Scientist: The target is a 3'-5' exonuclease from Oceanospirillales, possibly just one domain, and the site spans loops and short helical stretches. The binder is a 79-residue minibinder.

Target: MKEKRLPPTKDQIALFTLFNGMTLEDIKQPVGVDELALALQDLLGSPFVGFDTESKPVFRKEQKSDGPHVVQLCTADTAYIFKLHDKETYSVISQVLGAAQVVKVGFGLQSDRSHIRRKFGVEIKGILDLDTVYRKLGYRRQLGVKAAVAVQFGQKFIKSKRVSTSNWSLPQLSDAQLLYAANDAFAALRILQGLEDKGHGQIVRELIC

Starting binder: GMTKKERKKERKYARKILKMVKKFIKEQAEDVKEAIKNVKEARGSKEEEKELKKLIHAIQQLIYLLEVYLKIYKEYKAV

Predicted structure:
């Protein structure tokens, strides 16, 4: 019988230092042809890109979401935040997501794939879902970013419930929303590096689809 | 029709969400107060437009939370 691994307990995590994430200076919100072109070049030149989306919440179970409203694409140095009310961003997003040589890294990406197909008509190519990696490593439950950060780094990843359930469809995002969105995507890249550092590179490569 | 058991479960869920949203409303109201202060401190400077945009955003989030609260509150009372 294979031993099941457990992440650190809640009490253990409470003693951990905070995740060392991106700051506002690391975040870009490209607008206009020139900035979008530079973002595209940077993203297409990266073999792994952290990926996540944010949506305005729906508060009725039967109501369909009209999201995503925000797409995060993150290199090791820069978090690019694309607000989807700006239609000029769509070409950059579609090209990066459709480029198989740029692996999109994140947690629980099935819903994101569904939302992207609905919104853009694009199939995401080159995906690494870190929940699948940790399941292969013997974790029984879907880990998620908070538990994975704790496992990899002995650090605490704070996710504000108020920020996560805020209105992501507004034309401007607050600093708290930008940091929240950027660090979800960035944490995925940091965790990927941590997996490589611990010798799990082969498992990672096998699970890229 | 919902059964008595289903109505009880839905009321419990709504009460839980209302408590959470009420907390968020209080926190967002403090963000609005801080944004007002920042606009006043930036008056006449080149930062004034930036601080006004932050205040507008904070108010928009507060309105959103109030609308969510009201909608769930009405549904809770109808059950």
């Amino acid at each position: 019988m294979k031993e099941k691994r457990l992440p650190p307990t809640k009490d253990q995590i409470a003693l951990f230092t905070l995740f060392n994430g991106m700051t506002l200076e690391d975040i870009k919100q490209p607008v206009g042809v020139d900035e979008l072109a530079l973002a595209l070049q940077d993203l297409l030149g990266s073999p792994f890109v952290g990926f996540d989306t944010e949506s305005k919440p729906v508060f009725r179970k039967e109501q369909k979401s009209d999201g995503p409203h925000v797409v995060q694409l993150c290199t090791a140095d820069t978090a690019y935040i694309f607000k989807l009310h700006d239609k000029e961003t769509y070409s950059v997003i579609s090209q990066v997501l459709g480029a198989a040589q740029v692996v999109k890294v994140g947690f629980g990406l099935q819903s994101d794939r569904s939302h992207i197909r609905r919104k853009f008509g694009v199939e995401i190519k080159g995906i690494l879902d870190l929940d699948t990696v940790y399941r292969k490593l013997g974790y029984r439950r879907q880990l998620g970013v908070k538990a994975a950060v704790a496992v990899q780094f002995g650090q605490k990843f704070i996710k504000s419930k108020r920020v996560s359930t805020s209105n992501w469809s507004l034309p401007q995002l607050s600093d708290a929303q930008l940091l929240y969105a950027a660090n979800d995507a960035f944490a995925a890249l940091r965790i990927l590096q941590g997996l490589e550092d611990k010798g799990h590179g082969q498992i990672v490569r096998e699970l890229i689809c | 029709g919902m059964t008595k058991k289903e109505r009880k479960k839905e009321r419990k869920y709504a009460r839980k969400i209302l408590k959470m949203v009420k907390k968020f409303i209080k926190e967002q109201a403090e963000d609005v107060k801080e944004a007002i202060k920042n606009v006043k401190e930036a008056r006449g400077s080149k930062e004034e437009e930036k601080e006004l945009k932050k205040l507008i955003h904070a108010i928009q989030q507060l309105i959103y939370l109030l609308e969510v609260y009201l909608k769930i509150y009405k549904e809770y009372k109808a059950v």

How do they meet?

Colleague: The binder's first helix lies against target K161 and R162. Its second runs past target N167, L170 and Q172 toward the loop carrying F59 and R60. All structures and binding effects here are computed, and only experiments could confirm them. Each variant is compared with the template, the best design so far.

Scientist: What does Q28E do?

Colleague: It ranks lower. Binder Q28 trades its hydrogen bond to target R162 for a salt bridge. Binder E27 and D31 already pair with that arginine, so another acid may crowd negative charge.

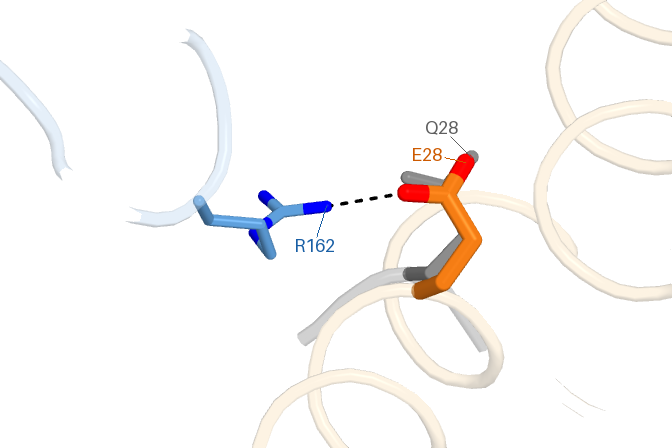
Q28E beside target R162, with the old side chain gray, the new one orange and target residues blue. Each close-up shows one of several predicted models, with close polar atoms joined by dashes; the text follows the consensus of the predictions, so the two can differ.

Scientist: And K53F+Q61S+Y64M?

Colleague: That is a far poorer predicted binder, with no reliable placement. Binder K53 only grazes target Q172, but Q61 hydrogen-bonds to the target's N167 backbone and Y64 rests against K56, S166 and N167. Changing those two seems the likelier cause.

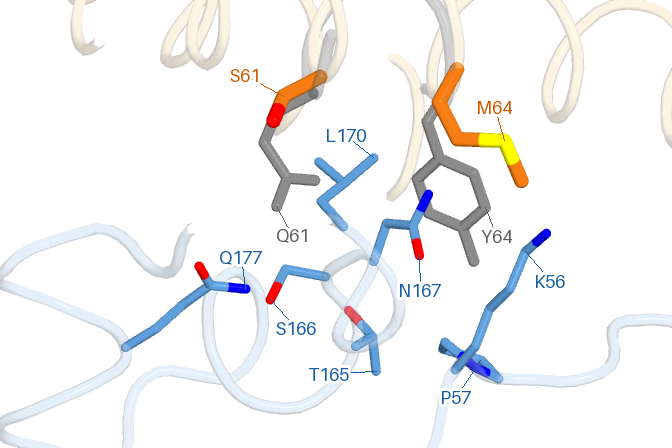
Y64M and Q61S, overlaid on the template's pose, near target K56, S166, N167 and L170.

Scientist: What about H57E?

Colleague: It is computed to be unfavorable. The histidine hydrogen-bonds to target Q177 and the Q172 backbone, and touches L173 and S174. Glutamate keeps only the S174 contact, perhaps because a carboxylate cannot donate a hydrogen bond.

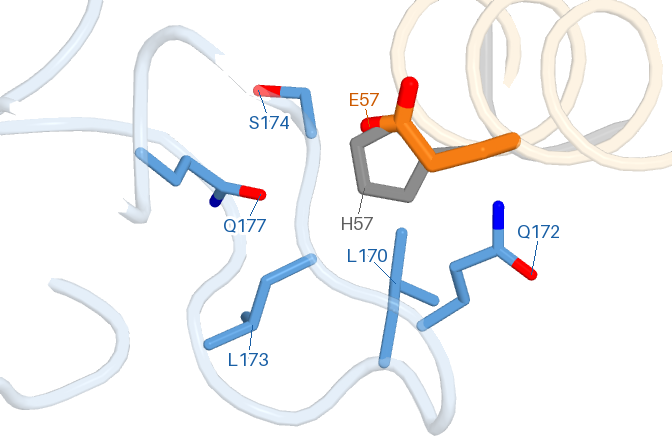
H57E near target Q172, L173, S174 and Q177.

Scientist: How does K71I+I72R fare?

Colleague: It ranks higher and becomes the template. Binder K71 sits near the like-charged target R60, whereas isoleucine nestles against R60 and F59. Binder R72 and Y64 also reach F59, though E75 loses its R60 salt bridge. Less repulsion and more packing could explain the gain, but neither mutation is isolated.

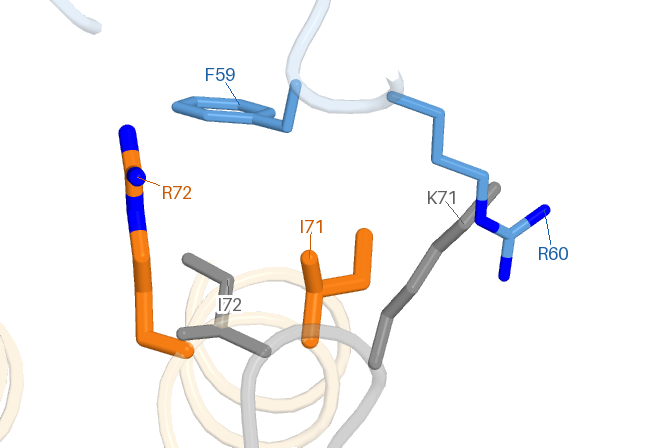
K71I and I72R beside target F59 and R60.

Scientist: And D31N?

Colleague: It is predicted to be severely damaging, leaving the binder's position uncertain. Asparagine has nearly aspartate's shape but no charge, which suggests the salt bridge to target R162 is an anchor.

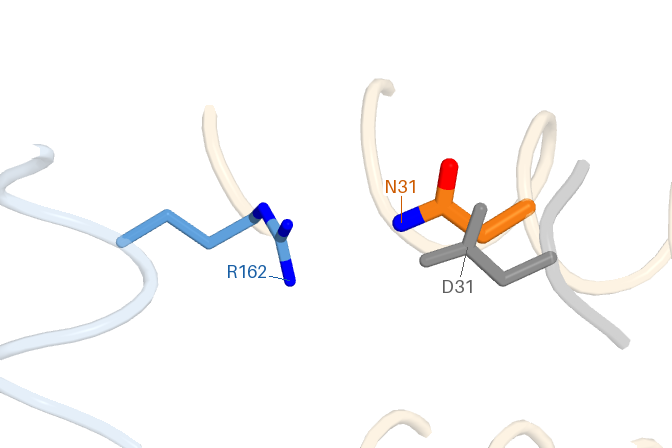
D31N beside target R162.

Scientist: What happens with L65F?

Colleague: It is computed to be favorable and is carried forward. Leucine makes no lasting target contact, while the larger ring reaches target R162 and S166, probably filling a gap. Binder Y64 also gains a hydrogen bond to the target's T165 backbone.

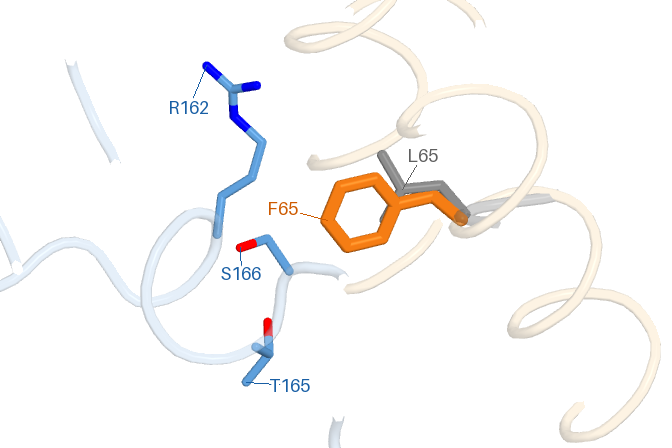
L65F near target R162, T165 and S166.

Scientist: How about H57Y+Y64L+V68I?

Colleague: That ranks far lower, and no dependable complex emerges. It replaces the histidine bonded to target Q172 and Q177, the tyrosine bonded to T165, and the valine touching F59. Any of these could be responsible.

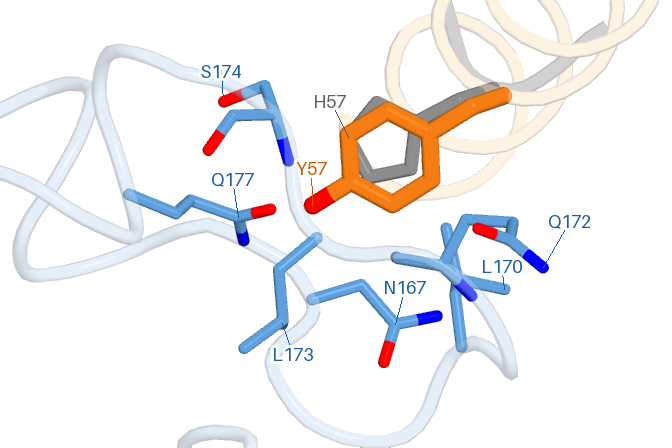
H57Y, overlaid on the template's pose, near target L170, Q172, S174 and Q177.

Scientist: And H57N+Y64W+I71Y?

Colleague: It is a better predicted binder, so it becomes the template. Binder N57 keeps only the hydrogen bond to the target's Q172 backbone. W64 retains tyrosine's contacts and spreads onto target P57 and F59. Y71 stays against F59 and R60 and adds a hydrogen bond to the K61 backbone, while binder F65 now touches T165. Broader aromatic coverage plausibly helps, though the credit cannot be divided.

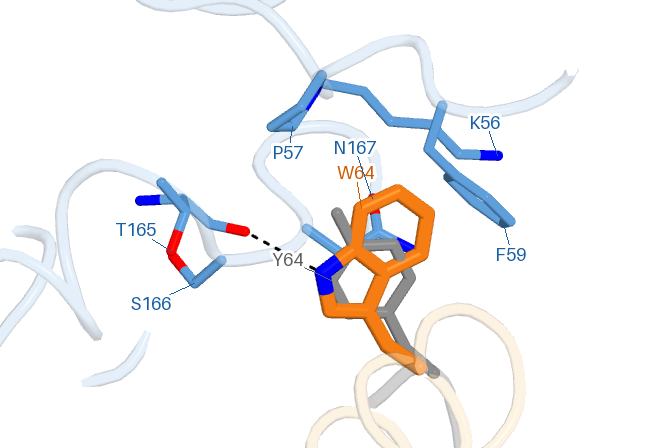
Y64W among target K56, P57, F59, T165, S166 and N167.

Scientist: What does Y71I+E75Q+K77E give?

Colleague: It is predicted to be tolerated, ranking about level, so the template stays. Binder I71 keeps target R60 but loses F59 and K61. In possible compensation, binder Q75 hydrogen-bonds to the F59 backbone and R72 touches that residue. Position 77 has no stable contact either way.

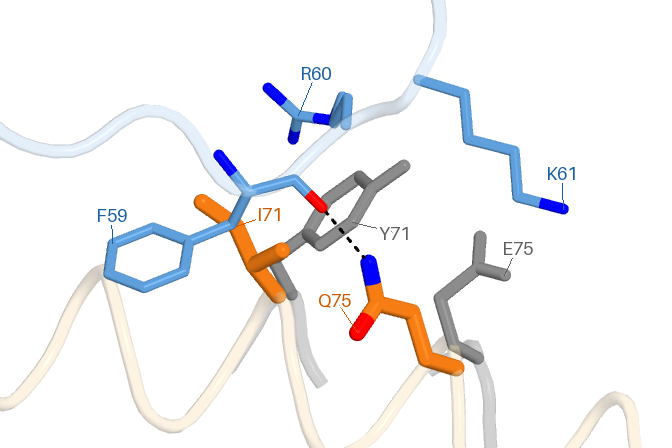
Y71I and E75Q near target F59, R60 and K61.

Scientist: And M20K+F65Y+Y71K?

Colleague: This variant ranks lower. Binder position 20 loses target K161, and K71 brings positive charge back beside R60. Y65 hydrogen-bonds to the target's R162 and T165 backbones, but W64 loses its T165 bond. New contacts from binder Y13 to target K61, and from I17 and V21 to F59, apparently fail to compensate.

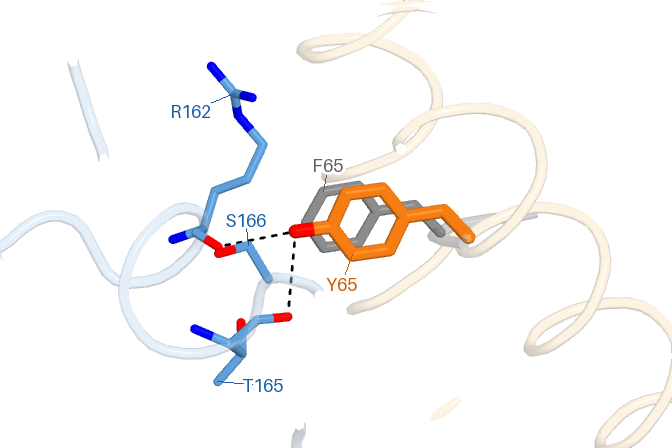
F65Y near target R162, T165 and S166.

Scientist: What about K74E?

Colleague: The ranking is essentially unchanged, and the template stays. Neither side chain holds a target contact, which probably explains why reversing the charge matters so little.

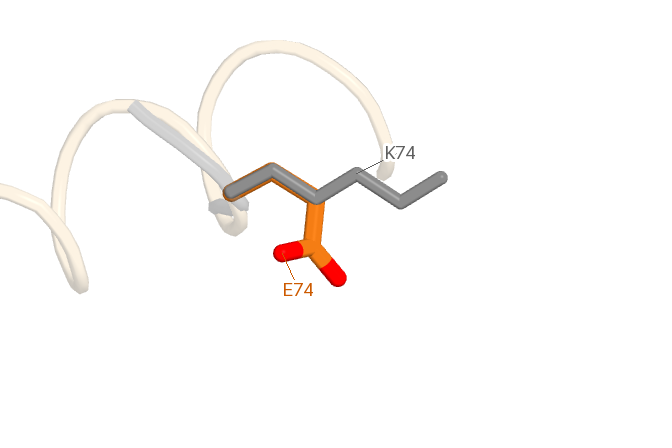
K74E, with no target residue close enough to be drawn.

Scientist: How does D31G+Q60L+Q61L do?

Colleague: It is computed to be strongly unfavorable, with no trustworthy binding arrangement. Glycine removes the salt bridge to target R162 and can weaken a helix. The leucines replace glutamines touching target L170, and L61 cannot make the side-chain hydrogen bond to N167.

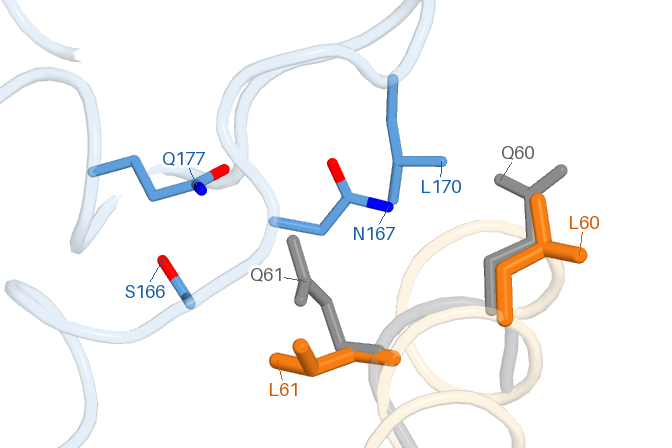
Q60L and Q61L, overlaid on the template's pose, near target N167 and L170.

Scientist: And E27D+Q28D+Q61T?

Colleague: It is a poorer predicted binder. The shorter binder D27 still touches target R162 but loses its salt bridge, while D28 forms one in place of a hydrogen bond. T61 loses target N167 and only brushes L170. Reduced reach may be the problem.

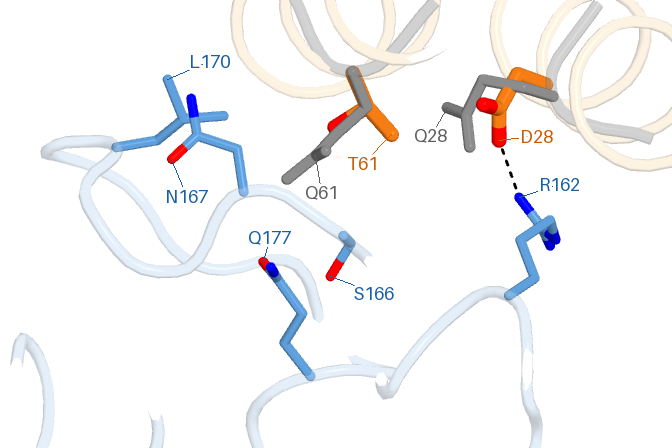
Q61T and Q28D near target R162, N167 and L170.

Scientist: What about Q60L+Q61L+F65L?

Colleague: That is predicted to be damaging. Binder L60 and L61 both touch target L170, but the N167 hydrogen bond goes. L65 loses the ring's contacts, and W64 touches target T165 without bonding to it. A complex is still modelled with these leucines, hinting that D31G drives the previous collapse involving them.

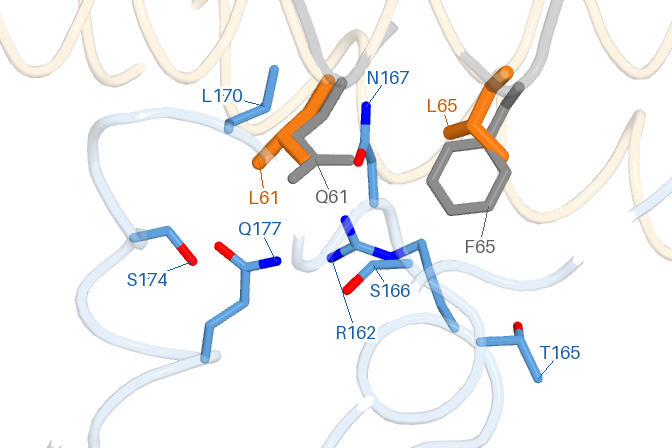
Q61L and F65L near target R162, T165, S166, N167 and L170.

Scientist: And F24E+Q61Y+E67W?

Colleague: It ranks much lower, and the binder cannot be placed with confidence. Binder E67 scarcely meets target F59, so suspicion falls more on losing F24's ring against K161 and R162, or Q61's bond to N167.

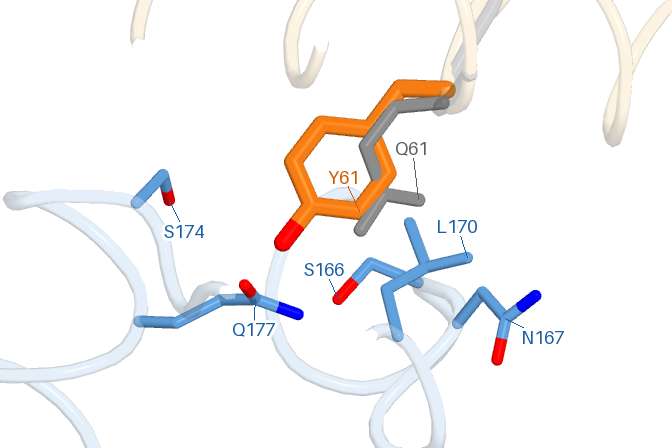
Q61Y, overlaid on the template's pose, near target S166, N167 and L170.

Scientist: How does F24L+Q60V+F65K turn out?

Colleague: It is a much poorer predicted binder, without a convincing docked structure. Both phenylalanines touching target R162 are replaced, one by a lysine that could repel it. Valine also alters the contact with target L170, so the cause is not isolated.

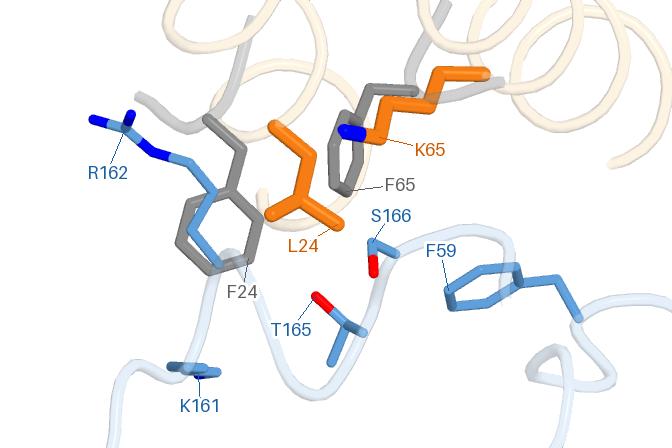
F24L and F65K near target K161, R162, T165 and S166.

Scientist: And W64S+V68W?

Colleague: It is computed to be unfavorable. Binder S64 hydrogen-bonds to target N167 but gives up tryptophan's broad footprint. W68 touches target F59 and T165, while binder F65 loses T165. A ring one turn along apparently cannot substitute.

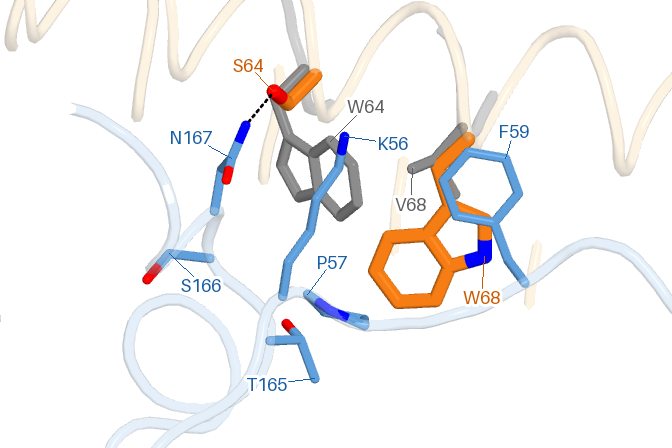
W64S and V68W near target K56, P57, F59, T165 and N167.

Scientist: Which design is best overall?

Colleague: The template carrying H57N+Y64W+L65F+K71Y+I72R relative to the start. It ranks far higher than the starting binder, with a confidently predicted interface that also includes a salt bridge from binder K54 to target D175.

Final binder: GMTKKERKKERKYARKILKMVKKFIKEQAEDVKEAIKNVKEARGSKEEEKELKKLINAIQQLIWFLEVYLYRYKEYKAV

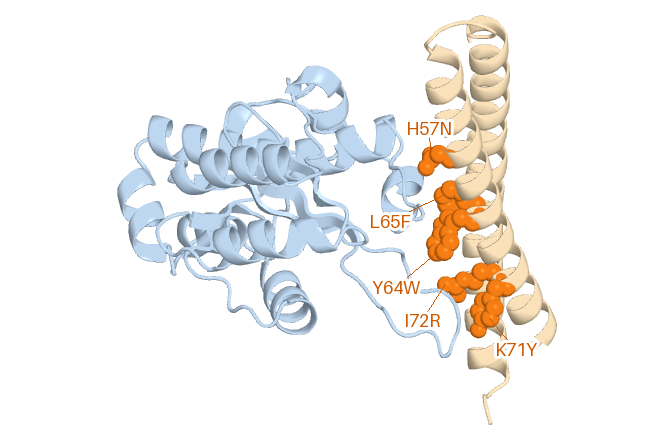
The final complex, with the target pale blue, the binder pale orange and side chains that differ from the start as orange spheres.

Scientist: So what does this target want from a binder?

Colleague: Around target K161 and R162, the predictions favor an acid at binder position 31, a neutral glutamine at 28 and phenylalanine at 65, each supported by a single mutation. Binder M20, F24 and E27 also look worth keeping, though they change only in combinations.

Along the second helix, the predictions favor a hydrogen-bond donor such as asparagine at 57 for the target's Q172 backbone, and glutamines at 60 and 61 against L170, with Q61 bonding to N167. Toward target F59 and R60, they favor a large aromatic at 64, valine at 68, and tyrosine or isoleucine at 71, again on evidence from combined mutations.

They disfavor removing the charge at 31, adding an acid at 28 or 57, shrinking the rings at 24, 64 and 65, and probably placing lysine at 71 beside target R60.